User: The target is a cyclophilin-like domain-containing protein from Bacteroidota: MEQNIIRLTVNGDKTFTATLADNRSARTLKEQLAKGDITVRMEDYGGMEKVGPLDTALPRCDERIETAPGDLILYQGRYFVIYYAANVWSLTRLGKIDNVDGSGLKSALGEGIVTVTLSLAH

The starting binder is a nanobody, numbered sequentially: EVQLVESGGGLVQPGRSLTLSCAASGFISSNSVMGWYRQAPGKQRELVAAIFRDATDYADSVKGRFTISRDNAKNSIYLQMNSLRPEDTALYYCARSKRIGSESGYDVWGQGTQVTVSS

Modelled complex:
């Protein structure tokens, strides 16, 4: 099992791996995942990202960052965001999906509401 | 077409309170990111407060003094400004963002309402 790798399973089907960031927010997420998988109901926002609420808030480590396709972001401690494109803002980085580009990721996640399950990698 | 109209600005003395309102017409979803920005003469526009569903965020300079709120039934957002200071003097804008956590995503802006804090 590689350190700091998690799995995202979309609608119980398509699976991605992601590498967690090295910060307090991502470490807390990893600790929560050690206790059980986290399922997030996510919807489109603006056609440029998926967003969904976390049941348990995470600590914020906001920094001015530029996002890229596949970036996993915590918005205001409560919202899990998957970005398809670049954005510059004061945000908390949680990690990044491995080996995807924006159009490939957007296609794989599809339109509308999806259920994303976060889990530790085996 | 979406339009945002601010009201409630004015001239007030330091230490007083003021409530700004922003009424939306057209499609403004209750799930939209809405914000208040301000711009003083000769300064860059700065985010004052933002709201997305139940999450709020504030600029450090206004934390504890200003409160953003949303009334979905009236398709409106508000900014309660307490303990006003001369440095709060600015033109205040309401805006809607089509992006999570992005200044460049704010694509609908009101005309602004002037707040002047002076003795």
């Amino acid at each position: 099992m590689e350190q700091n790798i998690i799995r995202l399973t979309v609608n119980g089907d398509k699976t991605f791996t992601a590498t967690l960031a090295d910060n307090r927010s991502a470490r807390t997420l990893k600790e929560q995942l050690a206790k059980g998988d986290i399922t997030v109901r996510m919807e489109d926002y603006g056609g440029m990202e998926k967003v969904g609420p976390l049941d348990t808030a995470l600590p914020r480590c906001d920094e001015r960052i530029e996002t890229a396709p596949g970036d996993l972001i915590l918005y205001q401690g409560r919202y899990f965001v998957i970005y398809y494109a670049a954005n510059v803002w004061s945000l908390t980085r949680l990690g990044k999906i491995d080996n995807v580009d924006g159009s490939g990721l957007k296609s794989a996640l599809g339109e509308g509401i999806v259920t994303v399950t976060l889990s530790l990698a085996h | 077409e979406v339009q945002l109209v601010e009201s409630g600005g004015g001239l007030v003395q330091p230490g007083r309170s003021l409530t700004l309102s922003c009424a939306a017409s057209g499609f403004i979803s209750s799930n939209s990111v809405m914000g208040w920005y301000r711009q003083a003469p000769g300064k860059q526009r700065e985010l004052v407060a933002a709201i997305f569903r139940d999450a709020t965020d504030y600029a450090d300079s206004v934390k504890g003094r200003f409160t953003i709120s949303r009334d979905n039934a009236k398709n409106s957002i508000y900014l309660q400004m307490n303990s006003l200071r001369p440095e709060d003097t600015a033109l205040y804008y309401c805006a809607r963002s089509k992006r999570i956590g992005s200044e460049s995503g704010y694509d609908v802006w009101g005309q602004g309402t002037q707040v002047t804090v002076s003795s």

Model: All structures and outcomes here are computed predictions, so real binding may differ.

User: The first design puts phenylalanine in place of the binder's Ser32, which grazes target Tyr45, and aspartate in place of Arg53, which salt-bridges target Glu43 and rests against Tyr79. Might it bind more poorly?

Model: Yes, far poorer binding is expected, with no reliable pose. Aspartate may repel target Glu43, though either mutation could be responsible.

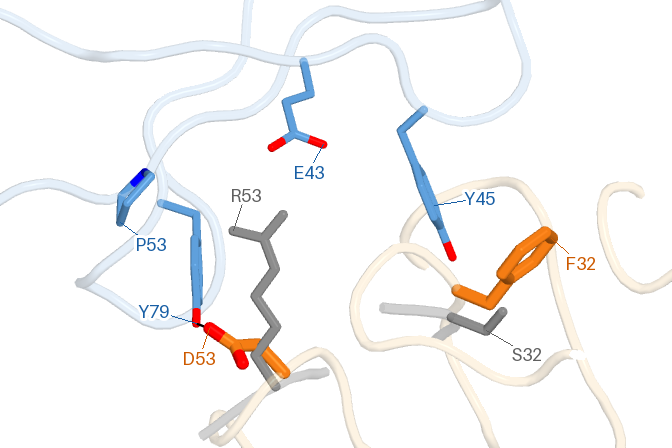
Binder mutations Phe32 and Asp53 (orange, old side chains gray) appear with target Glu43, Tyr45 and Tyr79 (blue). Throughout, dashed lines are the polar contacts of just the one model drawn; a bond that most other predictions lack is treated as absent in the text.

User: Binder Asp54 bonds with target Arg78 and Tyr79, and binder Glu103 touches target Trp89. Does glutamine in place of Asp54, with aspartate in place of Glu103, tighten binding?

Model: No, predicted binding is weaker. The pose is uncertain, but the shorter Asp103 might miss target Trp89.

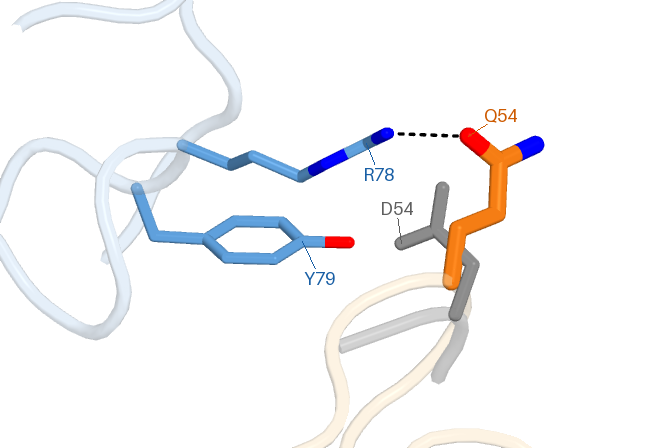
Mutation Gln54 appears with target Arg78 and Tyr79.

User: Is threonine in place of Arg53, the partner of target Glu43, with aspartate in place of Ser102, which hydrogen-bonds target Asn87, an upgrade or a downgrade?

Model: A large predicted downgrade. Both polar contacts may suffer, though no dependable pose shows this.

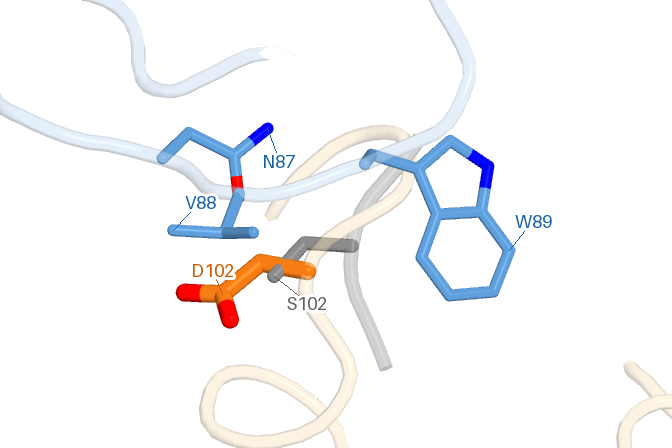
Mutation Asp102 appears with target Asn87, Val88 and Trp89.

User: Take aspartate in place of Ser32, beside target Tyr45, and tyrosine in place of Arg99, which salt-bridges target Glu49 and touches Met48 and Asn87. Is this worse than the incumbent?

Model: No, it should bind about the same, so the starting design stays. Tyr99 lies against target Met48, Tyr83 and Asn87 and hydrogen-bonds the Ala86 backbone, perhaps offsetting the lost salt bridge.

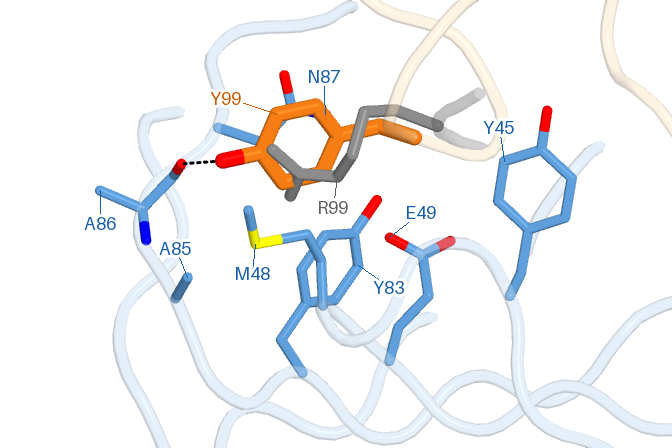
Mutation Tyr99 appears with target Met48, Glu49, Tyr83 and Asn87.

User: Binder Phe52 nestles among target Tyr45, Val51, Tyr75 and Tyr79, while binder Thr56 makes a backbone hydrogen bond to target Gln76. Do leucine in place of Phe52, tyrosine in place of Thr56 and glutamate in place of Arg99 cost anything?

Model: Yes, predicted binding drops, and the pose is unresolved. Leucine may underfill that aromatic patch, and glutamate may repel target Glu49.

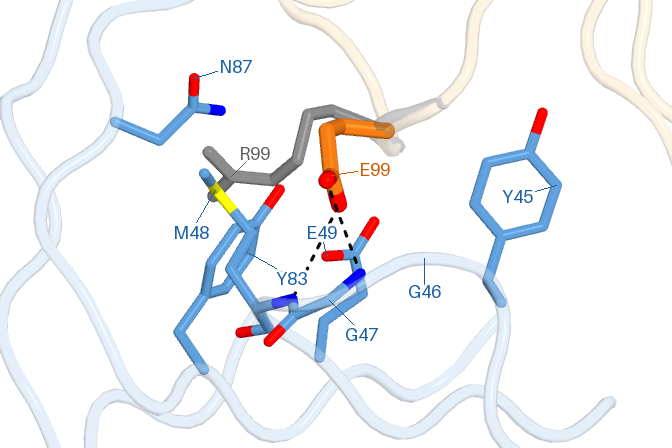
Mutation Glu99 appears with target Met48 and Glu49.

User: Binder Asn31 and Ser32 skim target Tyr45. True or false: methionine in place of Asn31, glycine in place of Ser32 and phenylalanine in place of Ser102 would favor binding.

Model: False; they should strongly disfavor it. No clear pose emerges, but phenylalanine lacks serine's hydroxyl, a plausible partner for target Asn87.

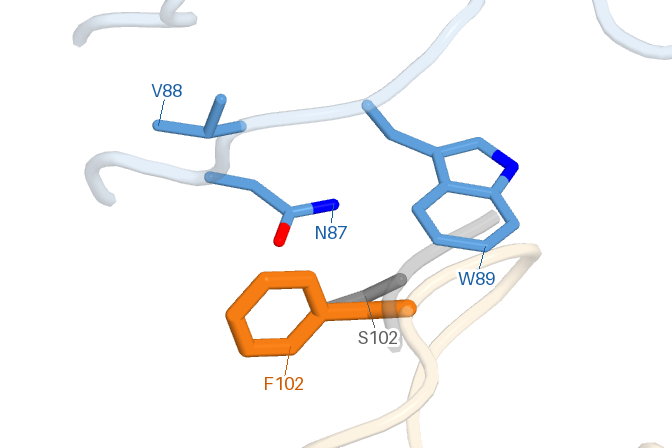
Mutation Phe102 appears with target Asn87 and Trp89.

User: Binder Val33 and Gly101 make backbone hydrogen bonds to target Tyr45 and Asn87, respectively. Might tryptophan in place of Val33 and serine in place of Gly101 weaken binding?

Model: Yes, poorer binding is expected. Tryptophan might crowd target Tyr45, or serine reshape the CDR3 loop, but the geometry is uncertain.

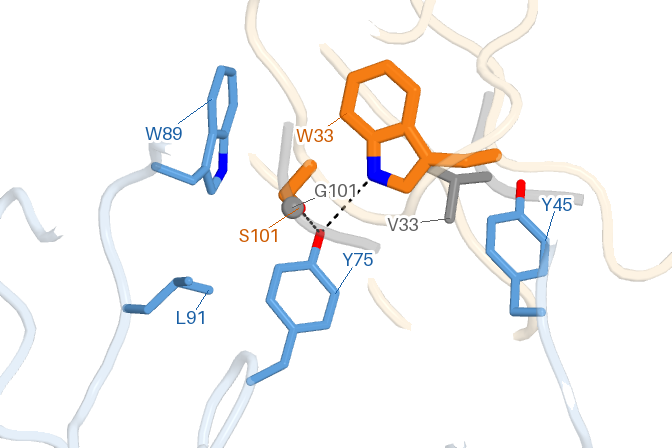
Mutations Trp33 and Ser101 appear with target Tyr45, Tyr75 and Trp89.

User: Binder Ala55 touches target Gln76 and Tyr79, and binder Ser97 has a backbone hydrogen bond to target Tyr45. Do tyrosines in place of Ala55, Ser97 and Arg99 tighten binding?

Model: No, modelled binding is much weaker, without a settled pose. Tyr99 is tolerated in an earlier design, so bulk at 55 or 97 is the likelier cause.

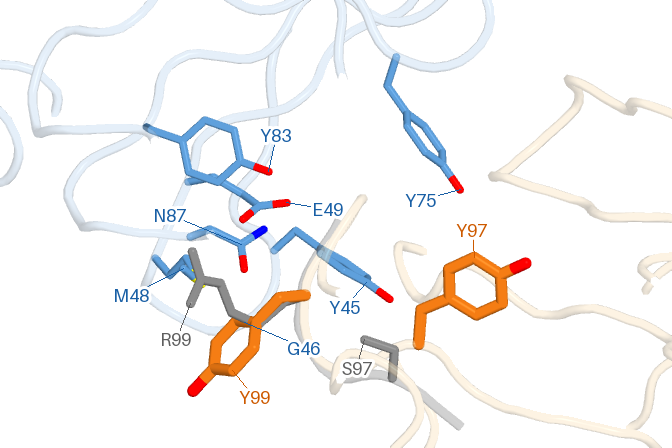
Mutations Tyr97 and Tyr99 appear with target Tyr45, Met48 and Glu49.

User: What about tyrosine in place of Arg99 and threonine in place of Gly101, both contacts of target Asn87: upgrade or downgrade?

Model: A steep predicted downgrade, with no trustworthy pose. Given the earlier tolerance of Tyr99, branched threonine may be distorting the loop.

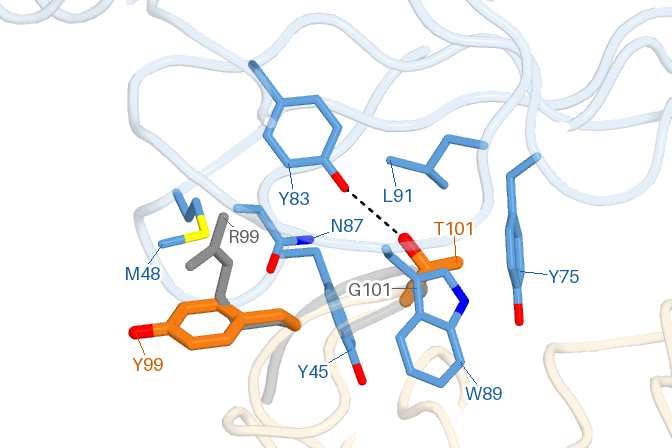
Mutations Tyr99 and Thr101 appear with target Met48, Asn87 and Trp89.

User: Is binding worse with valine in place of Asp54, the partner of target Arg78, and alanine in place of Lys98, which brushes target Tyr45 and Gly46?

Model: No, it should be similar, and the incumbent stays. Val54 only grazes target Arg78 and Tyr79, suggesting that the salt bridge there is dispensable.

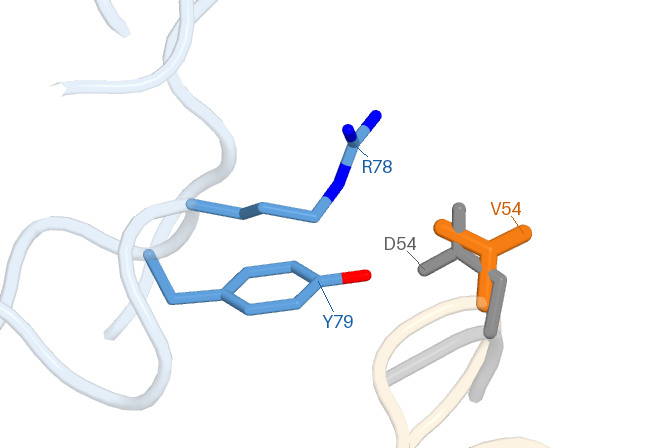
Mutation Val54 appears with target Arg78 and Tyr79.

User: Is there a cost to arginine in place of Asn31, which skims target Glu43 and Tyr45, plus tryptophan in place of Ala55, which meets target Gln76 and Tyr79?

Model: Yes, a heavy predicted loss. The pose is unclear, but position 55 may again lack room for a ring.

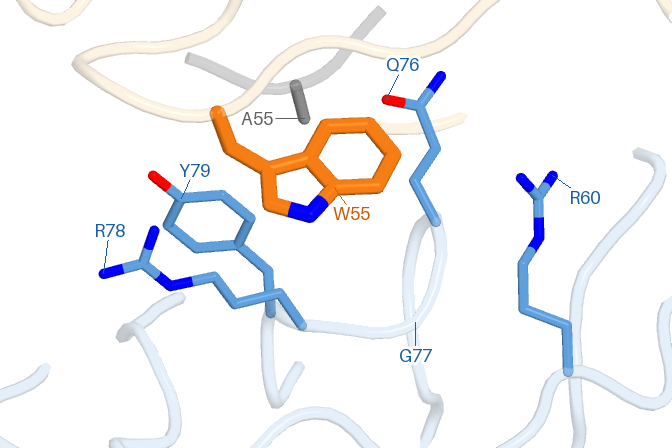
Mutation Trp55 appears with target Gln76, Arg78 and Tyr79.

User: Binder Ile100 sits against target Tyr45, Glu49 and Tyr75. True or false: tyrosines in place of Ile100 and the salt-bridging Arg53 would favor binding.

Model: False; binding should be far worse, with no convincing pose. Tyr100 may be too large, and Tyr53 cannot salt-bridge target Glu43.

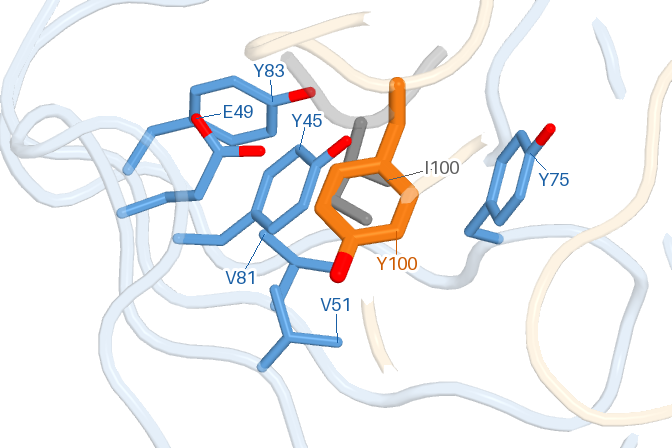
Mutation Tyr100 appears with target Glu49, Val51 and Tyr75.

User: Might leucine in place of Arg99 and valine in place of Ile100, both contacts of target Glu49, give poorer binding?

Model: Yes, that is expected. Losing a charge and some hydrophobic bulk could explain it, though the binder's placement is uncertain.

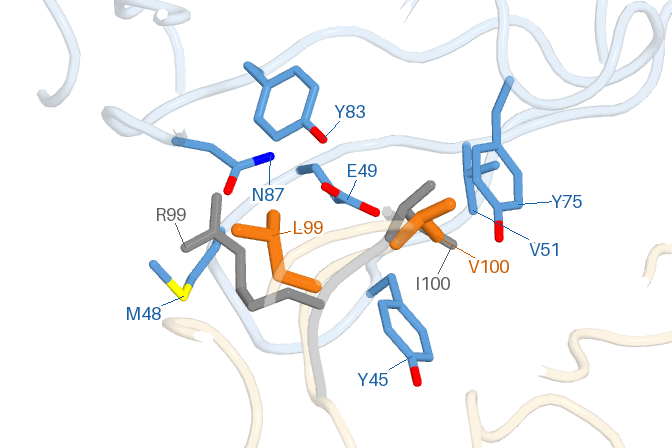
Mutations Leu99 and Val100 appear with target Met48, Glu49 and Val51.

User: Consider asparagine in place of Ser32 and aspartate in place of Lys98, both beside target Tyr45, plus aspartate in place of Glu103, against target Trp89. Is binding tighter?

Model: No, it is predicted to be looser, with no firm pose. Both designs containing Asp103 fare worse, hinting that length matters there.

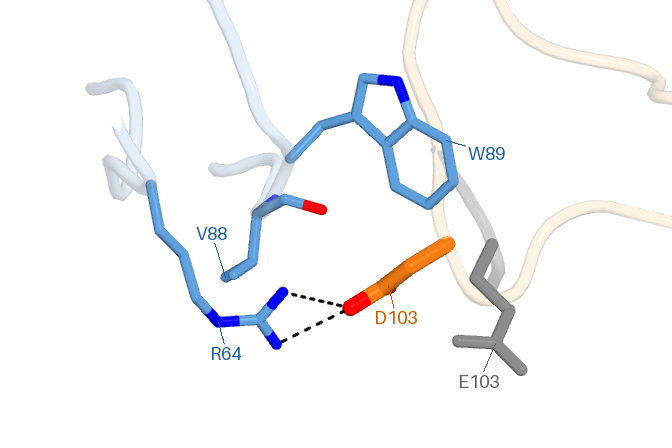
Mutation Asp103 appears with target Arg64, Val88 and Trp89.

User: Binder Asp57 salt-bridges target Arg60 and touches Gln76. Is glutamate in place of Asp57, with valine in place of Arg53, the partner of target Glu43, an upgrade or a downgrade?

Model: A predicted upgrade, and the new incumbent. Glu57 hydrogen-bonds target Tyr75, Gln76 and Trp89 and leans on that tryptophan, while Val53 merely brushes target Tyr79. Glutamate's extra reach probably outweighs the lost salt bridges.

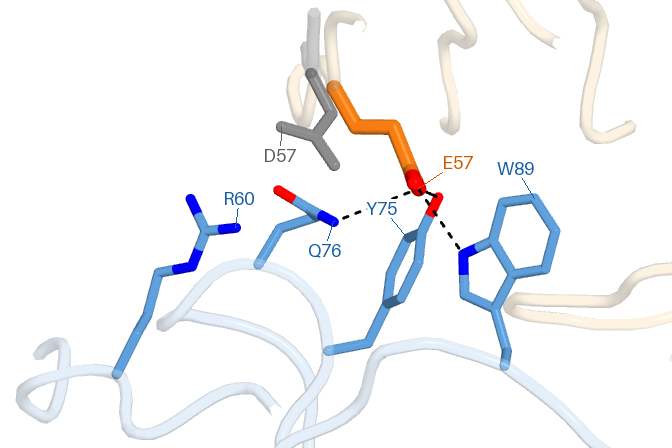
Mutation Glu57 appears with target Arg60, Tyr75, Gln76 and Trp89.

User: Does this incumbent worsen with threonine in place of Val33, against target Tyr45, and proline in place of Gly101, bonded to target Asn87?

Model: No, it should bind better, and both mutations carry forward. Thr33 makes no lasting contact, but Pro101 keeps the backbone hydrogen bond and presses against target Tyr75 and Trp89. Its ring may supply packing and rigidity that serine and threonine at 101 cannot.

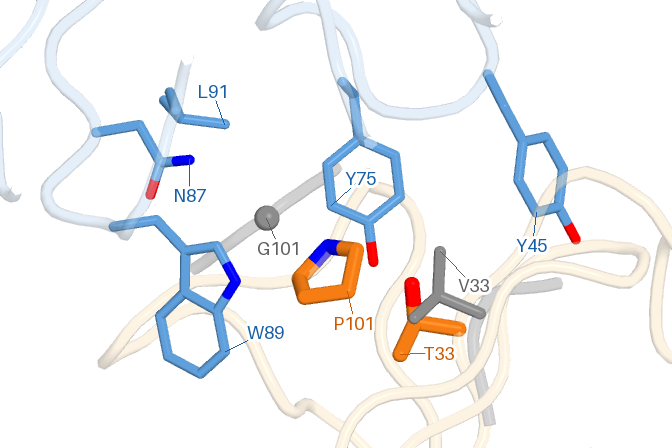
Mutations Thr33 and Pro101 appear with target Tyr45, Tyr75, Asn87 and Trp89.

User: Binder Ser32 now rests on target Tyr45, and binder Ile100 on target Val51 and Tyr75. Do aspartate in place of Ser32 and leucine in place of Ile100 cost anything?

Model: Yes, predicted binding falls, so neither is kept. Leu100 retains those contacts and adds target Val81, but binder residues 29, 32 and 98 stop packing against target Tyr45. That may explain why Asp32 is tolerated earlier, when position 32 has little contact to lose.

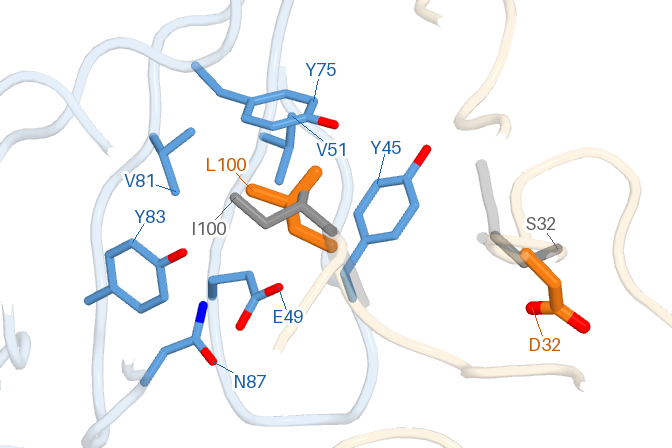
Mutations Asp32 and Leu100 appear with target Tyr45, Val51 and Val81.

User: Take arginine in place of Val53, against target Tyr79, leucine in place of Ile100, against target Val51 and Tyr75, and tryptophan in place of Tyr106, which lacks a stable contact. True or false: these would favor binding.

Model: True, by prediction, and all three are kept. Arg53 regains its salt bridge to target Glu43 and hydrogen-bonds Tyr45. Leu100 again reaches target Val81, while Trp106 only grazes target Trp89. The restored charge pair and fuller packing plausibly help, though no mutation is isolated.

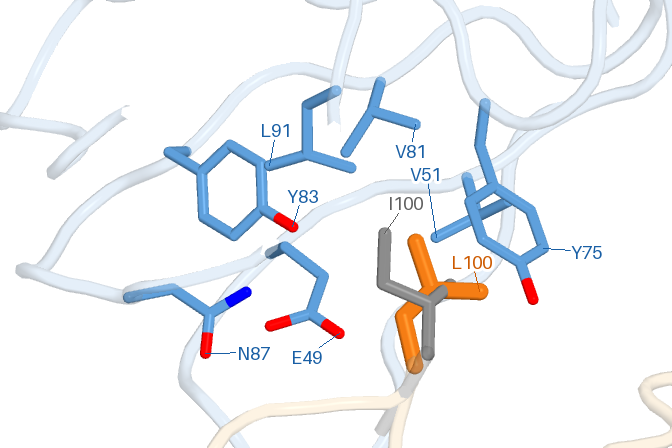
Mutation Leu100 appears with target Glu49, Val51, Tyr75 and Val81.

User: Which design is best overall?

Model: That last one, with a confident interface and far better predicted binding than the start. It carries Thr33, Glu57, Leu100, Pro101 and Trp106: EVQLVESGGGLVQPGRSLTLSCAASGFISSNSTMGWYRQAPGKQRELVAAIFRDATEYADSVKGRFTISRDNAKNSIYLQMNSLRPEDTALYYCARSKRLPSESGWDVWGQGTQVTVSS

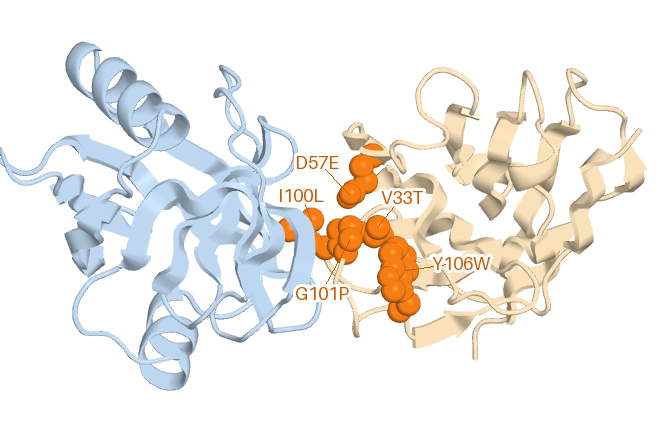
The final complex shows the target in pale blue, the binder in pale orange and the mutated side chains as orange spheres.

User: What does this target want from a binder?

Model: The predictions favor an interface carried by CDR2 and CDR3. In CDR2, they favor aromatic Phe52 among the target's tyrosines, positive Arg53 facing target Glu43, a small residue at 55, and Glu57, long enough to hydrogen-bond target Tyr75 and Trp89.

In CDR3, they favor arginine or possibly tyrosine at 99 against target Met48, aliphatic Leu100 against target Val51 and Val81, and Pro101 against target Tyr75 and Trp89. Small, polar Ser102 suits target Asn87, and Glu103 reaches target Arg64.

Because the mutations come in groups, the warnings are tentative. The predictions disfavor bulky rings at binder positions 33, 55, 97, 100 and 102, serine or threonine at 101, a shorter side chain at 103, and acids facing target Glu43 or Glu49.